# Shaping a nanobody against adenosylcobinamide kinase

The target is adenosylcobinamide kinase from Oscillospiraceae, an enzyme of vitamin B12 biosynthesis. The sequence shown may represent just one domain.

Target sequence: MDLIIGGAFQGKLAYALETYGLTESDVCDLAVCDPAPGYRCYRHLEALSRREPDAGRYLPLFENAVVIARQVNGGIVPMDGEERAWREHYGLLLQKFARNAAHVTRIFCGLSEVLK

The binder is a 124-residue nanobody with three variable loops, CDR1, CDR2 and CDR3.

Starting binder sequence: QVQLQESGGGLVQAGGSLRLSCTVSGRLASNAILGWFRQAAGKGREFVAAMLWSAGITYHTDSVKGRFTISKDSAKNTMYLQMNSLKPEDTAVYYCAHLNGFFGKDWKGGFSNWGQGTQVTVSS

Predicted structure:
């Protein structure tokens, strides 16, 4: 599994499509569908995390695939207790995915940084 | 190379139950998907259910949802299909198969390594 992270609108999908030679049809959008087998790329891991209490159980489904995830930090945005609890849970999920990834890349302003 | 063999088919009255077995020979990858398909006489093969082997995540066709349950025994390297509330339209040859590769939304068409099949007959 390869993991691509970054903030919203940083060009994560475009980077994945170009780097891995993929088209939109190779991508499962987890924001609009349940995880299905057979995709080369899965995007919006954060959306899966919001509806699946144990999203980490899907790790074997993503083996040999590219996973695109939004990096979410505590910041200037006001948070209620429920949103803060989700951010902590999602942060732990990203750590689990990063430990299981062969490569981790961060995208910032369309530029890539190899973290692993 | 993965080899699959079905067993447990038979004749049952409508409303009855059967449990099919799919024995796996060979090594399954951690992302292996095993599936059940069926073929009624004069019809094409249709998807019934599938399981992500390592995590037990399951997929079912709508017509069997709530009646059929897919499960496994990892120690016996065996996948099961528990079929409850059987109907005459469930009469078919049942096959198990292995998904290998990337097929996107058409992933149900990517199954291979078909078993020999087991006949299920539901009488009214």
């Amino acid at each position: 599994m390869d993991l691509i992270i970054g903030g919203a609108f940083q060009g994560k999908l475009a980077y994945a499509l170009e780097t891995y030679g993929l088209t939109e049809s190779d991508v499962c959008d987890l924001a609009v569908c349940d995880p299905a087998p057979g995709y080369r790329c899965y995007r919006h891991l954060e959306a899966l995390s919001r509806r699946e209490p144990d999203a980490g159980r899907y790790l074997p489904l993503f083996e040999n695939a590219v996973v695109i995830a939004r990096q979410v930090n505590g910041g200037i945005v006001p948070m209620d207790g429920e949103e803060r609890a989700w951010r902590e849970h999602y942060g732990l999920l990203l750590q689990k995915f990063a430990r299981n990834a062969a490569h981790v890349t961060r995208i910032f302003c369309g530029l890539s940084e190899v973290l692993k | 190379q993965v080899q699959l063999q079905e067993s447990g088919g038979g004749l049952v009255q409508a409303g009855g139950s059967l449990r099919l077995s799919c024995t796996v020979s060979g090594r399954l990858a951690s992302n292996a998907i095993l599936g059940w398909f069926r073929q009624a006489a004069g019809k094409g093969r249709e998807f019934v259910a599938a399981m992500l082997w390592s995590a037990g995540i399951t997929y079912h066709t709508d017509s069997v949802k709530g009646r059929f349950t897919i499960s496994k025994d990892s120690a016996k390297n065996t996948m099961y299909l528990q079929m409850n509330s059987l109907k005459p339209e469930d009469t078919a040859v049942y096959y198990c198969a292995h998904l290998n590769g990337f097929f996107g939304k058409d992933w149900k068409g990517g199954f291979s390594n078909w078993g020999q099949g087991t006949q299920v007959t539901v009488s009214s």

The site on the target includes the loop from Pro35 to Tyr39, the helical residues Ser25, Arg57, Tyr58, Pro60, Leu61 and Glu63, and the loop residue Asn64. Numbering runs sequentially along each chain and follows no antibody scheme.

All structures and binding outcomes here are computed, and none has been measured. Each design makes one or more swaps in the binder and is compared with the best design so far, initially the starting sequence.

## 1. Ile33Ala

If you try Ile33Ala in the binder, what outcome for binding would you anticipate? A predicted decline. Ile33, in CDR1, rests against the target's Pro37, and with alanine there the model finds no reliable binding arrangement. A lone methyl group probably leaves too little nonpolar surface beside the proline ring. The starting design stays.

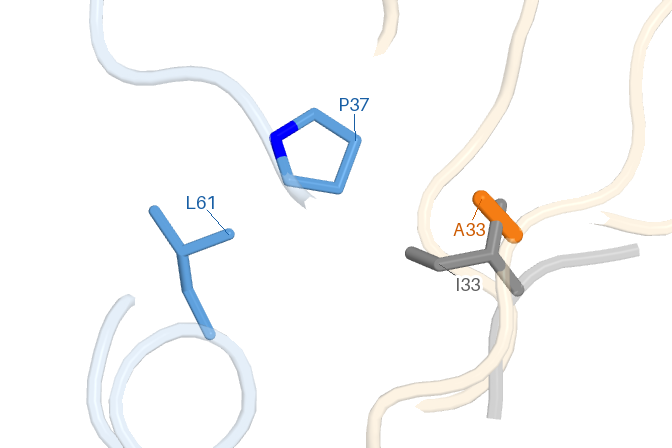
Ile33Ala near target Pro37 and Leu61, with the old side chain gray, the new one orange and target residues blue. Only one of the repeated predictions is pictured each time, with dashes for its possible hydrogen bonds; the text goes by what most predictions agree on, which may be fewer bonds.

## 2. Ser30Asp

Is the Ser30Asp variant predicted to strengthen or weaken binding? Neither; predicted binding stays about the same. Ser30, in CDR1, hydrogen-bonds to the target's Glu63. Aspartate, a poor partner for another acid, gives up that bond and only grazes target Pro60. The bond therefore seems dispensable, but the swap brings no gain and is set aside.

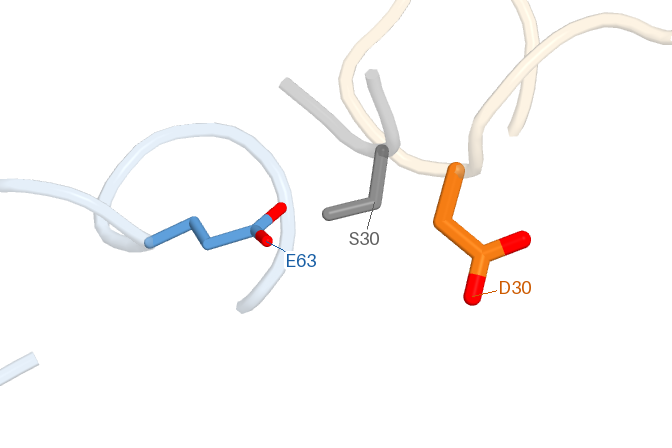
Ser30Asp beside target Glu63.

## 3. Tyr59Lys/Phe103Val/Gly104Glu

Does Tyr59Lys/Phe103Val/Gly104Glu favour binding or disfavour it? The prediction strongly disfavours it. Tyr59, in CDR2, hydrogen-bonds to the backbone of target Pro35 and lies against Pro37. In CDR3, Phe103 and Gly104 both make backbone hydrogen bonds with the backbone of target Gly38.

The variant cannot be placed on the target with confidence. Losing the aromatic ring at 59 or crowding the backbone pairing could each be responsible, and this design cannot separate them. All three swaps are dropped.

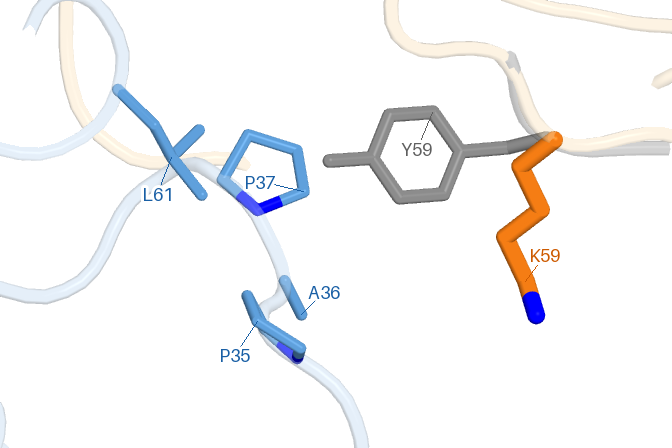
Tyr59Lys near target Pro35, Ala36, Pro37 and Leu61, with the variant laid onto the earlier design's pose.

## 4. Ser54Leu/Tyr59Leu

What would you expect from Ser54Leu/Tyr59Leu? A steep decline in predicted binding. Ser54, in CDR2, only brushes target Pro60, while Tyr59 engages Pro35 and Pro37. With both replaced, no dependable complex emerges. Leucine lacks tyrosine's flat ring and hydrogen-bonding group, which may matter at 59, but added bulk at 54 could also be to blame. Neither swap is kept.

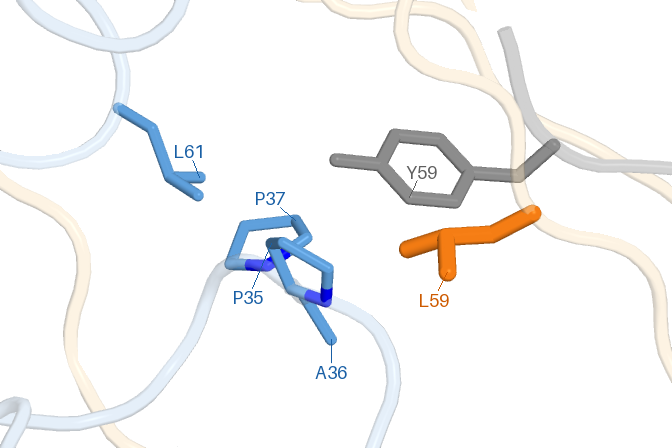
Tyr59Leu near target Pro35, Ala36, Pro37 and Leu61.

## 5. Gly104Asp

Is Gly104Asp predicted to strengthen or weaken binding? It is predicted to weaken it greatly. Gly104 pairs its backbone with that of target Gly38, and aspartate leaves the binder without a trustworthy placement. Glycine permits close approach and backbone angles that other residues find difficult, so an acidic side chain may simply not fit. The same problem could be enough to explain design 3. Glycine stays.

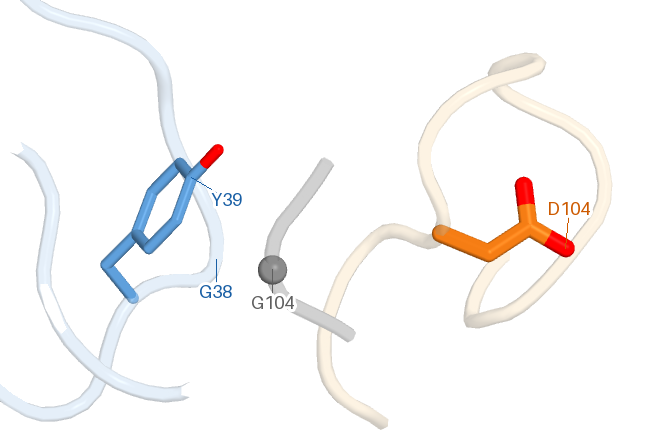
Gly104Asp near target Gly38 and Tyr39, with the variant superimposed on the earlier design's pose.

## 6. Asn31Lys

Does Asn31Lys favour binding or disfavour it? In the model, it disfavours it heavily. Asn31, in CDR1, sits against target Glu63. Lysine might look like a natural salt-bridge partner, yet the variant has no convincing docked position. Its long side chain may not suit the space that compact asparagine occupies. The swap is discarded.

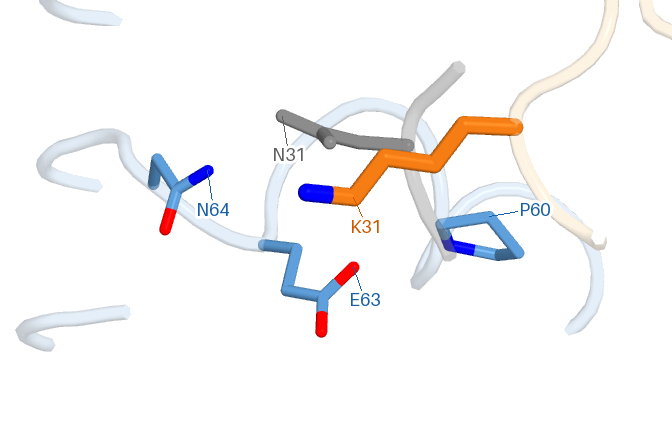
Asn31Lys near target Pro60, Glu63 and Asn64.

## 7. Trp107Val

If you try Trp107Val, what outcome would you anticipate? A large predicted decline. Trp107, in CDR3, packs against target Pro37, and with valine the model cannot settle on a complex. Proline rings sit well against aromatic faces, and small, branched valine probably cannot replace that broad surface. Tryptophan stays.

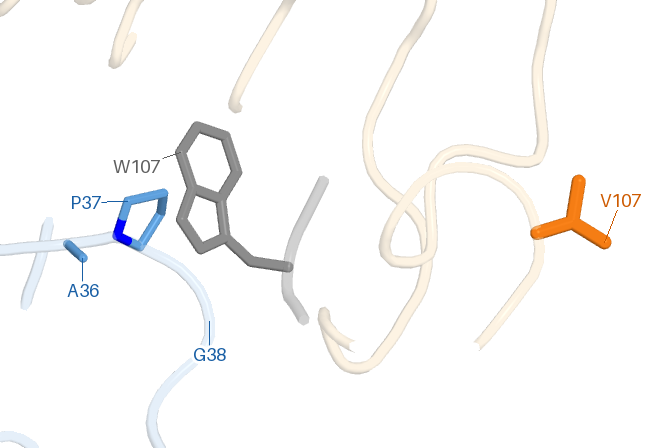
Trp107Val near target Ala36, Pro37 and Gly38, with the variant laid onto the earlier design's pose.

## 8. Ser30Asp/Tyr59Trp/Phe102Val

Is Ser30Asp/Tyr59Trp/Phe102Val predicted to strengthen or weaken binding? It is predicted to strengthen it. Trp59 preserves tyrosine's hydrogen bond to the target's Pro35 backbone and its packing on Pro37, and also reaches Leu61. In CDR3, Phe102 lay against target Gly38, Tyr39, Arg40 and Asn64, whereas valine only skims Asn64. Asp30 again trades the Glu63 bond for a light touch on Pro60.

Elsewhere, binder Asn31 gains a hydrogen bond to Glu63 and packing on Pro60, binder Ala55 meets target Arg57, and binder Leu52 loses contact with Leu61. The larger ring at 59 is a plausible contributor, but only Ser30Asp has been tried alone, to little effect, so the credit cannot be assigned. This becomes the best design so far.

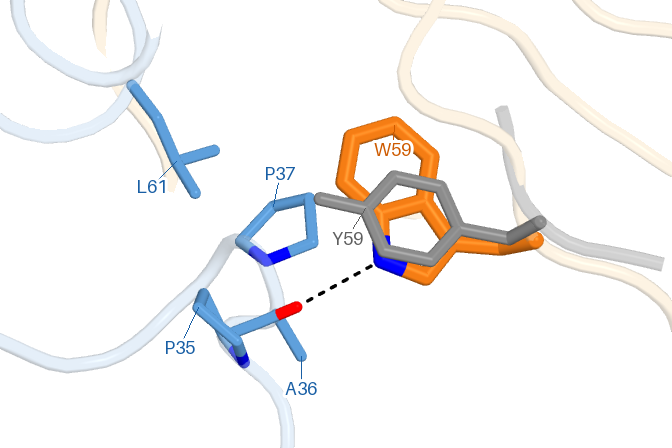
Tyr59Trp near target Pro35, Ala36, Pro37 and Leu61.

## 9. Leu52Val/Trp107Ala

Does Leu52Val/Trp107Ala favour binding or disfavour it? The computed result is strongly unfavourable. Leu52, in CDR2, leans on target Pro60, and Trp107 on Pro37. Shrinking both leaves no credible bound arrangement. Given design 7, losing tryptophan may be sufficient, so this says little about position 52. Design 8 remains the best so far.

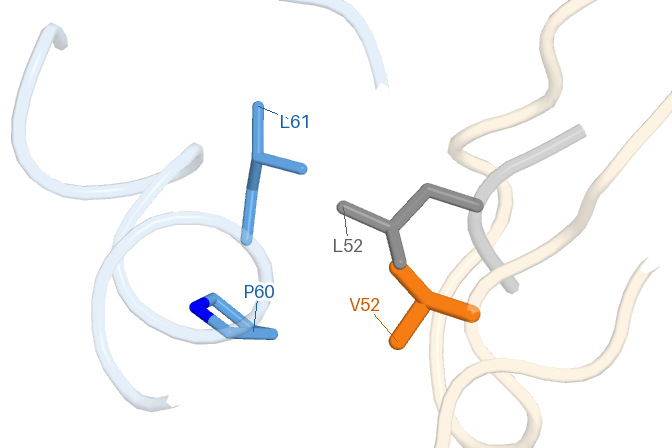
Leu52Val near target Pro60 and Leu61.

## 10. Asn31Pro/Ile57Leu/Phe103Ile

What would you anticipate from Asn31Pro/Ile57Leu/Phe103Ile? A sharp fall in predicted binding. Asn31 bonds to target Glu63 and touches Pro60, Ile57 in CDR2 lies against target Arg57 and Tyr58, and Phe103 now rests on Pro37. The variant's position on the target is uncertain. Proline cannot make asparagine's side-chain hydrogen bonds and constrains the backbone, making it a reasonable suspect, though the other swaps change shape at the interface too. None is carried forward.

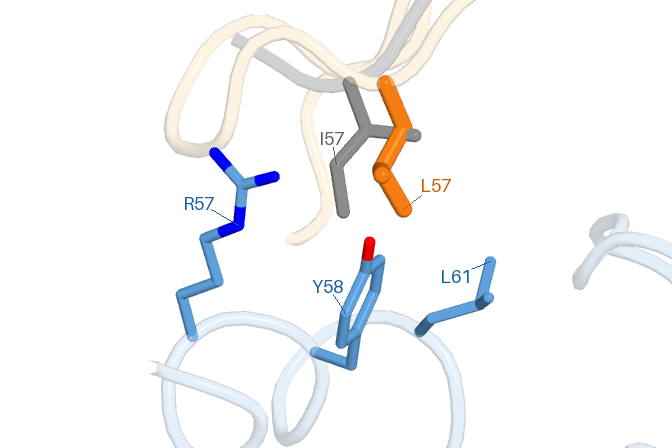
Ile57Leu near target Arg57, Tyr58 and Leu61.

## 11. Phe103Glu

Is Phe103Glu predicted to strengthen or weaken binding? Neither; the prediction hardly moves. Phenylalanine packs against target Pro37, while glutamate makes no lasting contact with the target. This ring seems far less important than that of Trp107, although both touch the same proline. Design 8 is retained.

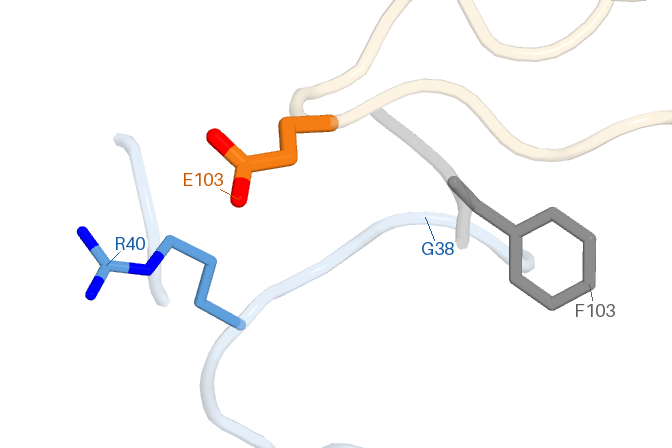
Phe103Glu near target Gly38 and Arg40, with the old binder laid onto the new pose.

## 12. Ile33Phe

Does Ile33Phe favour binding or disfavour it? The model favours it. Isoleucine packs on target Pro37, yet the larger phenylalanine only brushes Pro37 and Leu61. The gains appear in CDR3, where Val102 now packs on Pro37 and forms a hydrogen bond through its backbone to target Asn64. Binder Asn31 loses its packing on Pro60.

Together with the decline for alanine, this suggests that bulk at 33 helps, perhaps by positioning the neighbouring loop. This is now the best design so far.

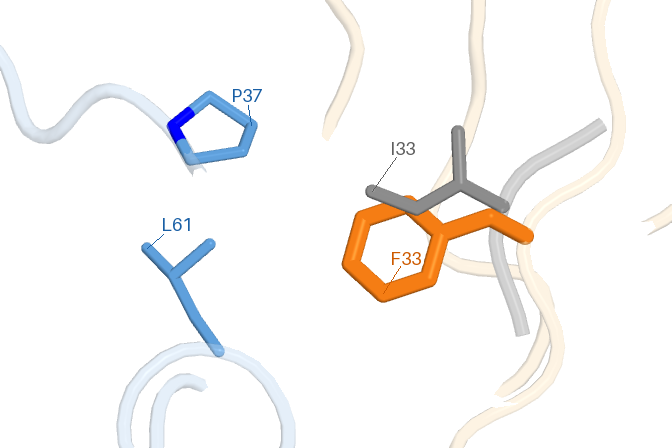
Ile33Phe near target Pro37 and Leu61.

## 13. Phe103Glu

If you try Phe103Glu with Phe33 in place, what would you anticipate? Essentially no change in predicted binding. Phe103 now only grazes target Asn64, and glutamate has no consistent partner. The backbone hydrogen bonds from binder Val102 to Asn64 and from binder Lys105 to target Gly38 also disappear, at no evident cost. Design 12 stays.

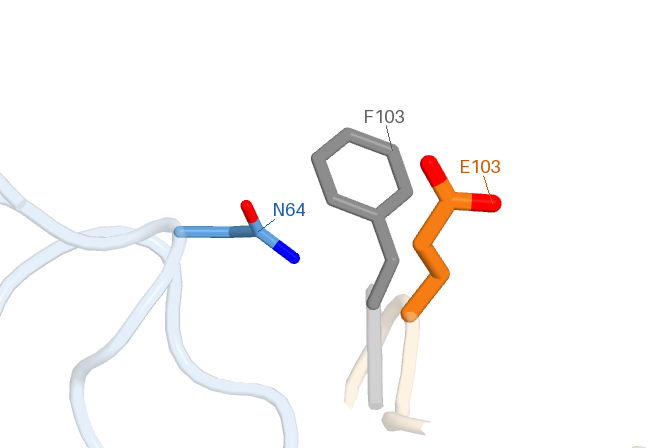
Phe103Glu beside target Asn64.

## 14. Leu52Val/Lys105Asn

Is Leu52Val/Lys105Asn predicted to strengthen or weaken binding? It is predicted to weaken it severely. Leu52 contacts target Pro60. Lys105, in CDR3, hydrogen-bonds to the backbone of target Ser25, pairs its own backbone with Gly38 and lies along Tyr39.

No reliable complex is found for the variant. Asparagine probably lacks the reach to both cover Tyr39 and meet Ser25, and valine may fall short of Pro60. Either could explain the result, and both swaps are dropped.

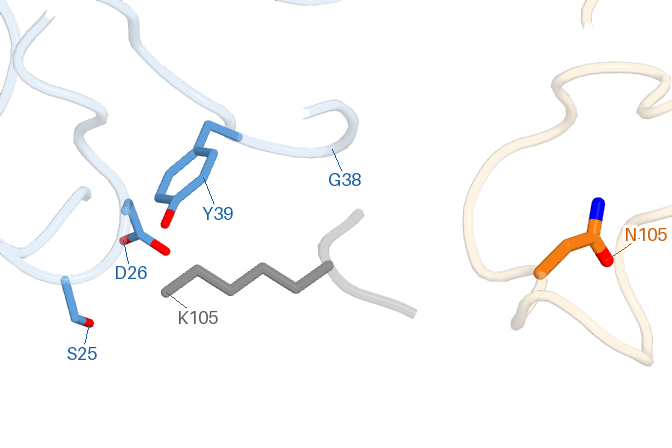
Lys105Asn near target Ser25, Asp26, Gly38 and Tyr39, with the variant superimposed on the earlier design's pose.

## 15. Phe103Glu/Gly109Lys

Does Phe103Glu/Gly109Lys favour binding or disfavour it? The prediction favours it. Position 103 only skims target Asn64 before and after, and position 109, also in CDR3, has no stable target contact as either glycine or lysine. The contacts do not explain the gain. Since Phe103Glu alone changes little, Gly109Lys or the pairing seems responsible, possibly through loop shape or charge. This becomes the best design so far.

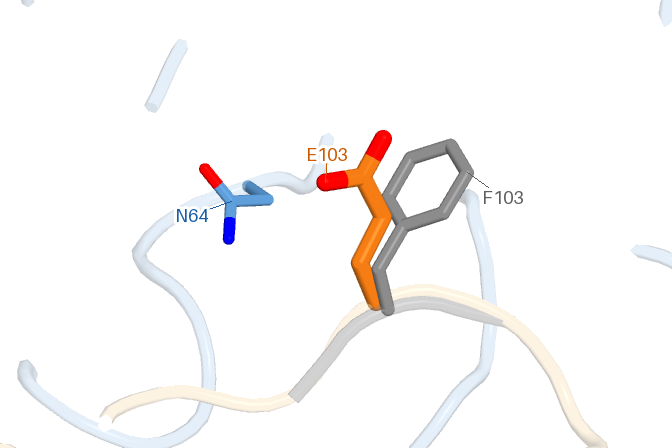
Phe103Glu near target Asn64.

## 16. Gly101Leu

What outcome would you anticipate for Gly101Leu? A decline in predicted binding. Gly101, in CDR3, lightly touches target Glu63, while leucine brushes Asn64 instead. Binder Phe33 gains packing on Pro37, but the backbone bonds from Val102 to Asn64 and from Lys105 to Gly38 are lost. Design 13 loses those same bonds without a decline, so they are unlikely to be the whole explanation; the loop may need glycine's flexibility. Design 15 stays.

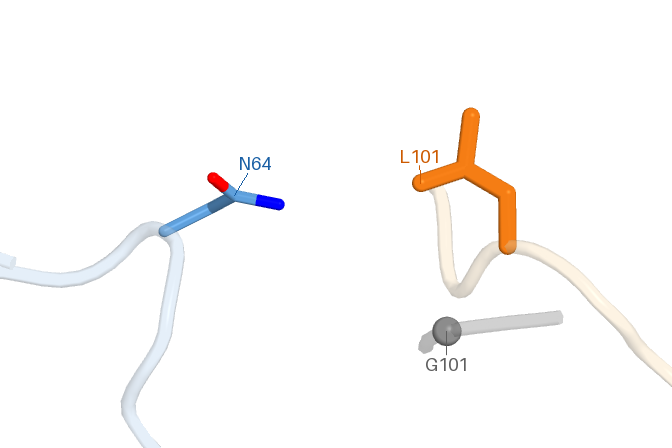
Gly101Leu near target Asn64, with the old binder laid onto the new pose.

## 17. Ala55Tyr

Is Ala55Tyr predicted to strengthen or weaken binding? It is predicted to weaken it considerably. Ala55, in CDR2, nestles against target Arg57 and hydrogen-bonds to it through its own backbone. Tyrosine packs on Pro60 instead, and the binder shifts on the target. Phe33 gains packing on Pro37, but Asn31 loses Glu63 and Leu52 loses Pro60. The ring seems too large for the original fit, and the swap is not kept.

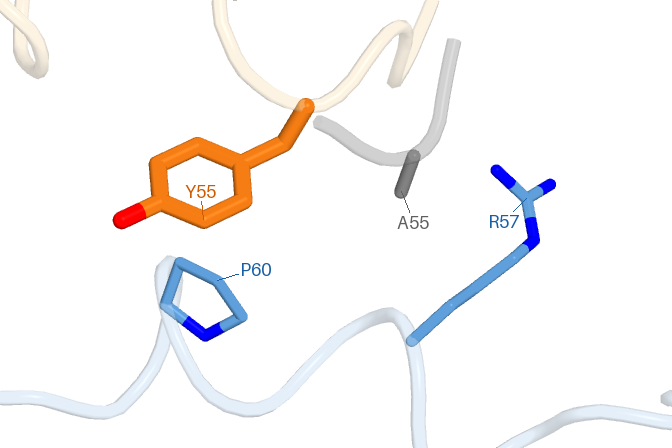
Ala55Tyr near target Arg57 and Pro60.

## The resulting binder

The best overall is design 15, which carries Ser30Asp/Ile33Phe/Tyr59Trp/Phe102Val/Phe103Glu/Gly109Lys. Its predicted binding is far better than that of the start, and its interface is modelled with confidence.

Final binder sequence: QVQLQESGGGLVQAGGSLRLSCTVSGRLADNAFLGWFRQAAGKGREFVAAMLWSAGITWHTDSVKGRFTISKDSAKNTMYLQMNSLKPEDTAVYYCAHLNGVEGKDWKKGFSNWGQGTQVTVSS

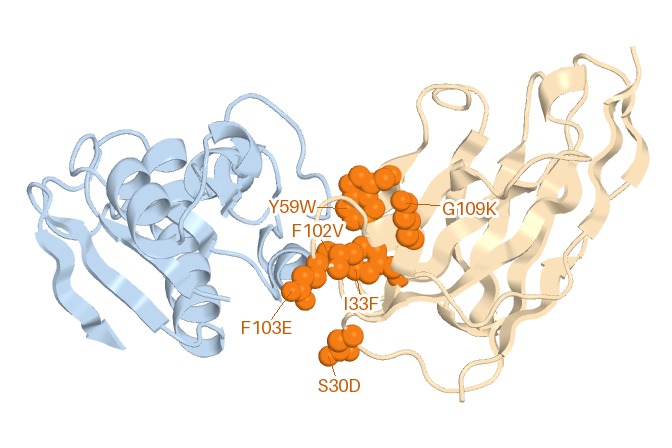
The whole final complex, with the target pale blue, the binder pale orange and side chains that differ from the start as orange spheres.

## What this target wants from a binder

The predictions favour nonpolar cover around target Pro37, supplied by binder Trp107, Trp59 and Val102, with bulky Phe33 nearby. Trp59 also bonds to the Pro35 backbone and reaches Leu61, though its benefit is seen only alongside other swaps. Next to this patch, the models favour glycine at binder positions 101 and 104, and retain long Lys105 against target Ser25, Gly38 and Tyr39.

Along the target's helix, they favour compact Asn31 bonding to Glu63 and small Ala55 against Arg57. Binder Leu52 covers Pro60, and Ile57 covers Arg57 and Tyr58, though neither is changed on its own. Binder positions 30 and 103 tolerate acidic side chains, and Lys109 appears helpful in company with Glu103.

The predictions argue against shrinking positions 33 or 107, placing an acid at 104 or lysine at 31, and adding bulk at 55 or 101. Replacing the aromatic ring at 59 or shortening 52 or 105 also looks risky, although that evidence comes only from combined swaps.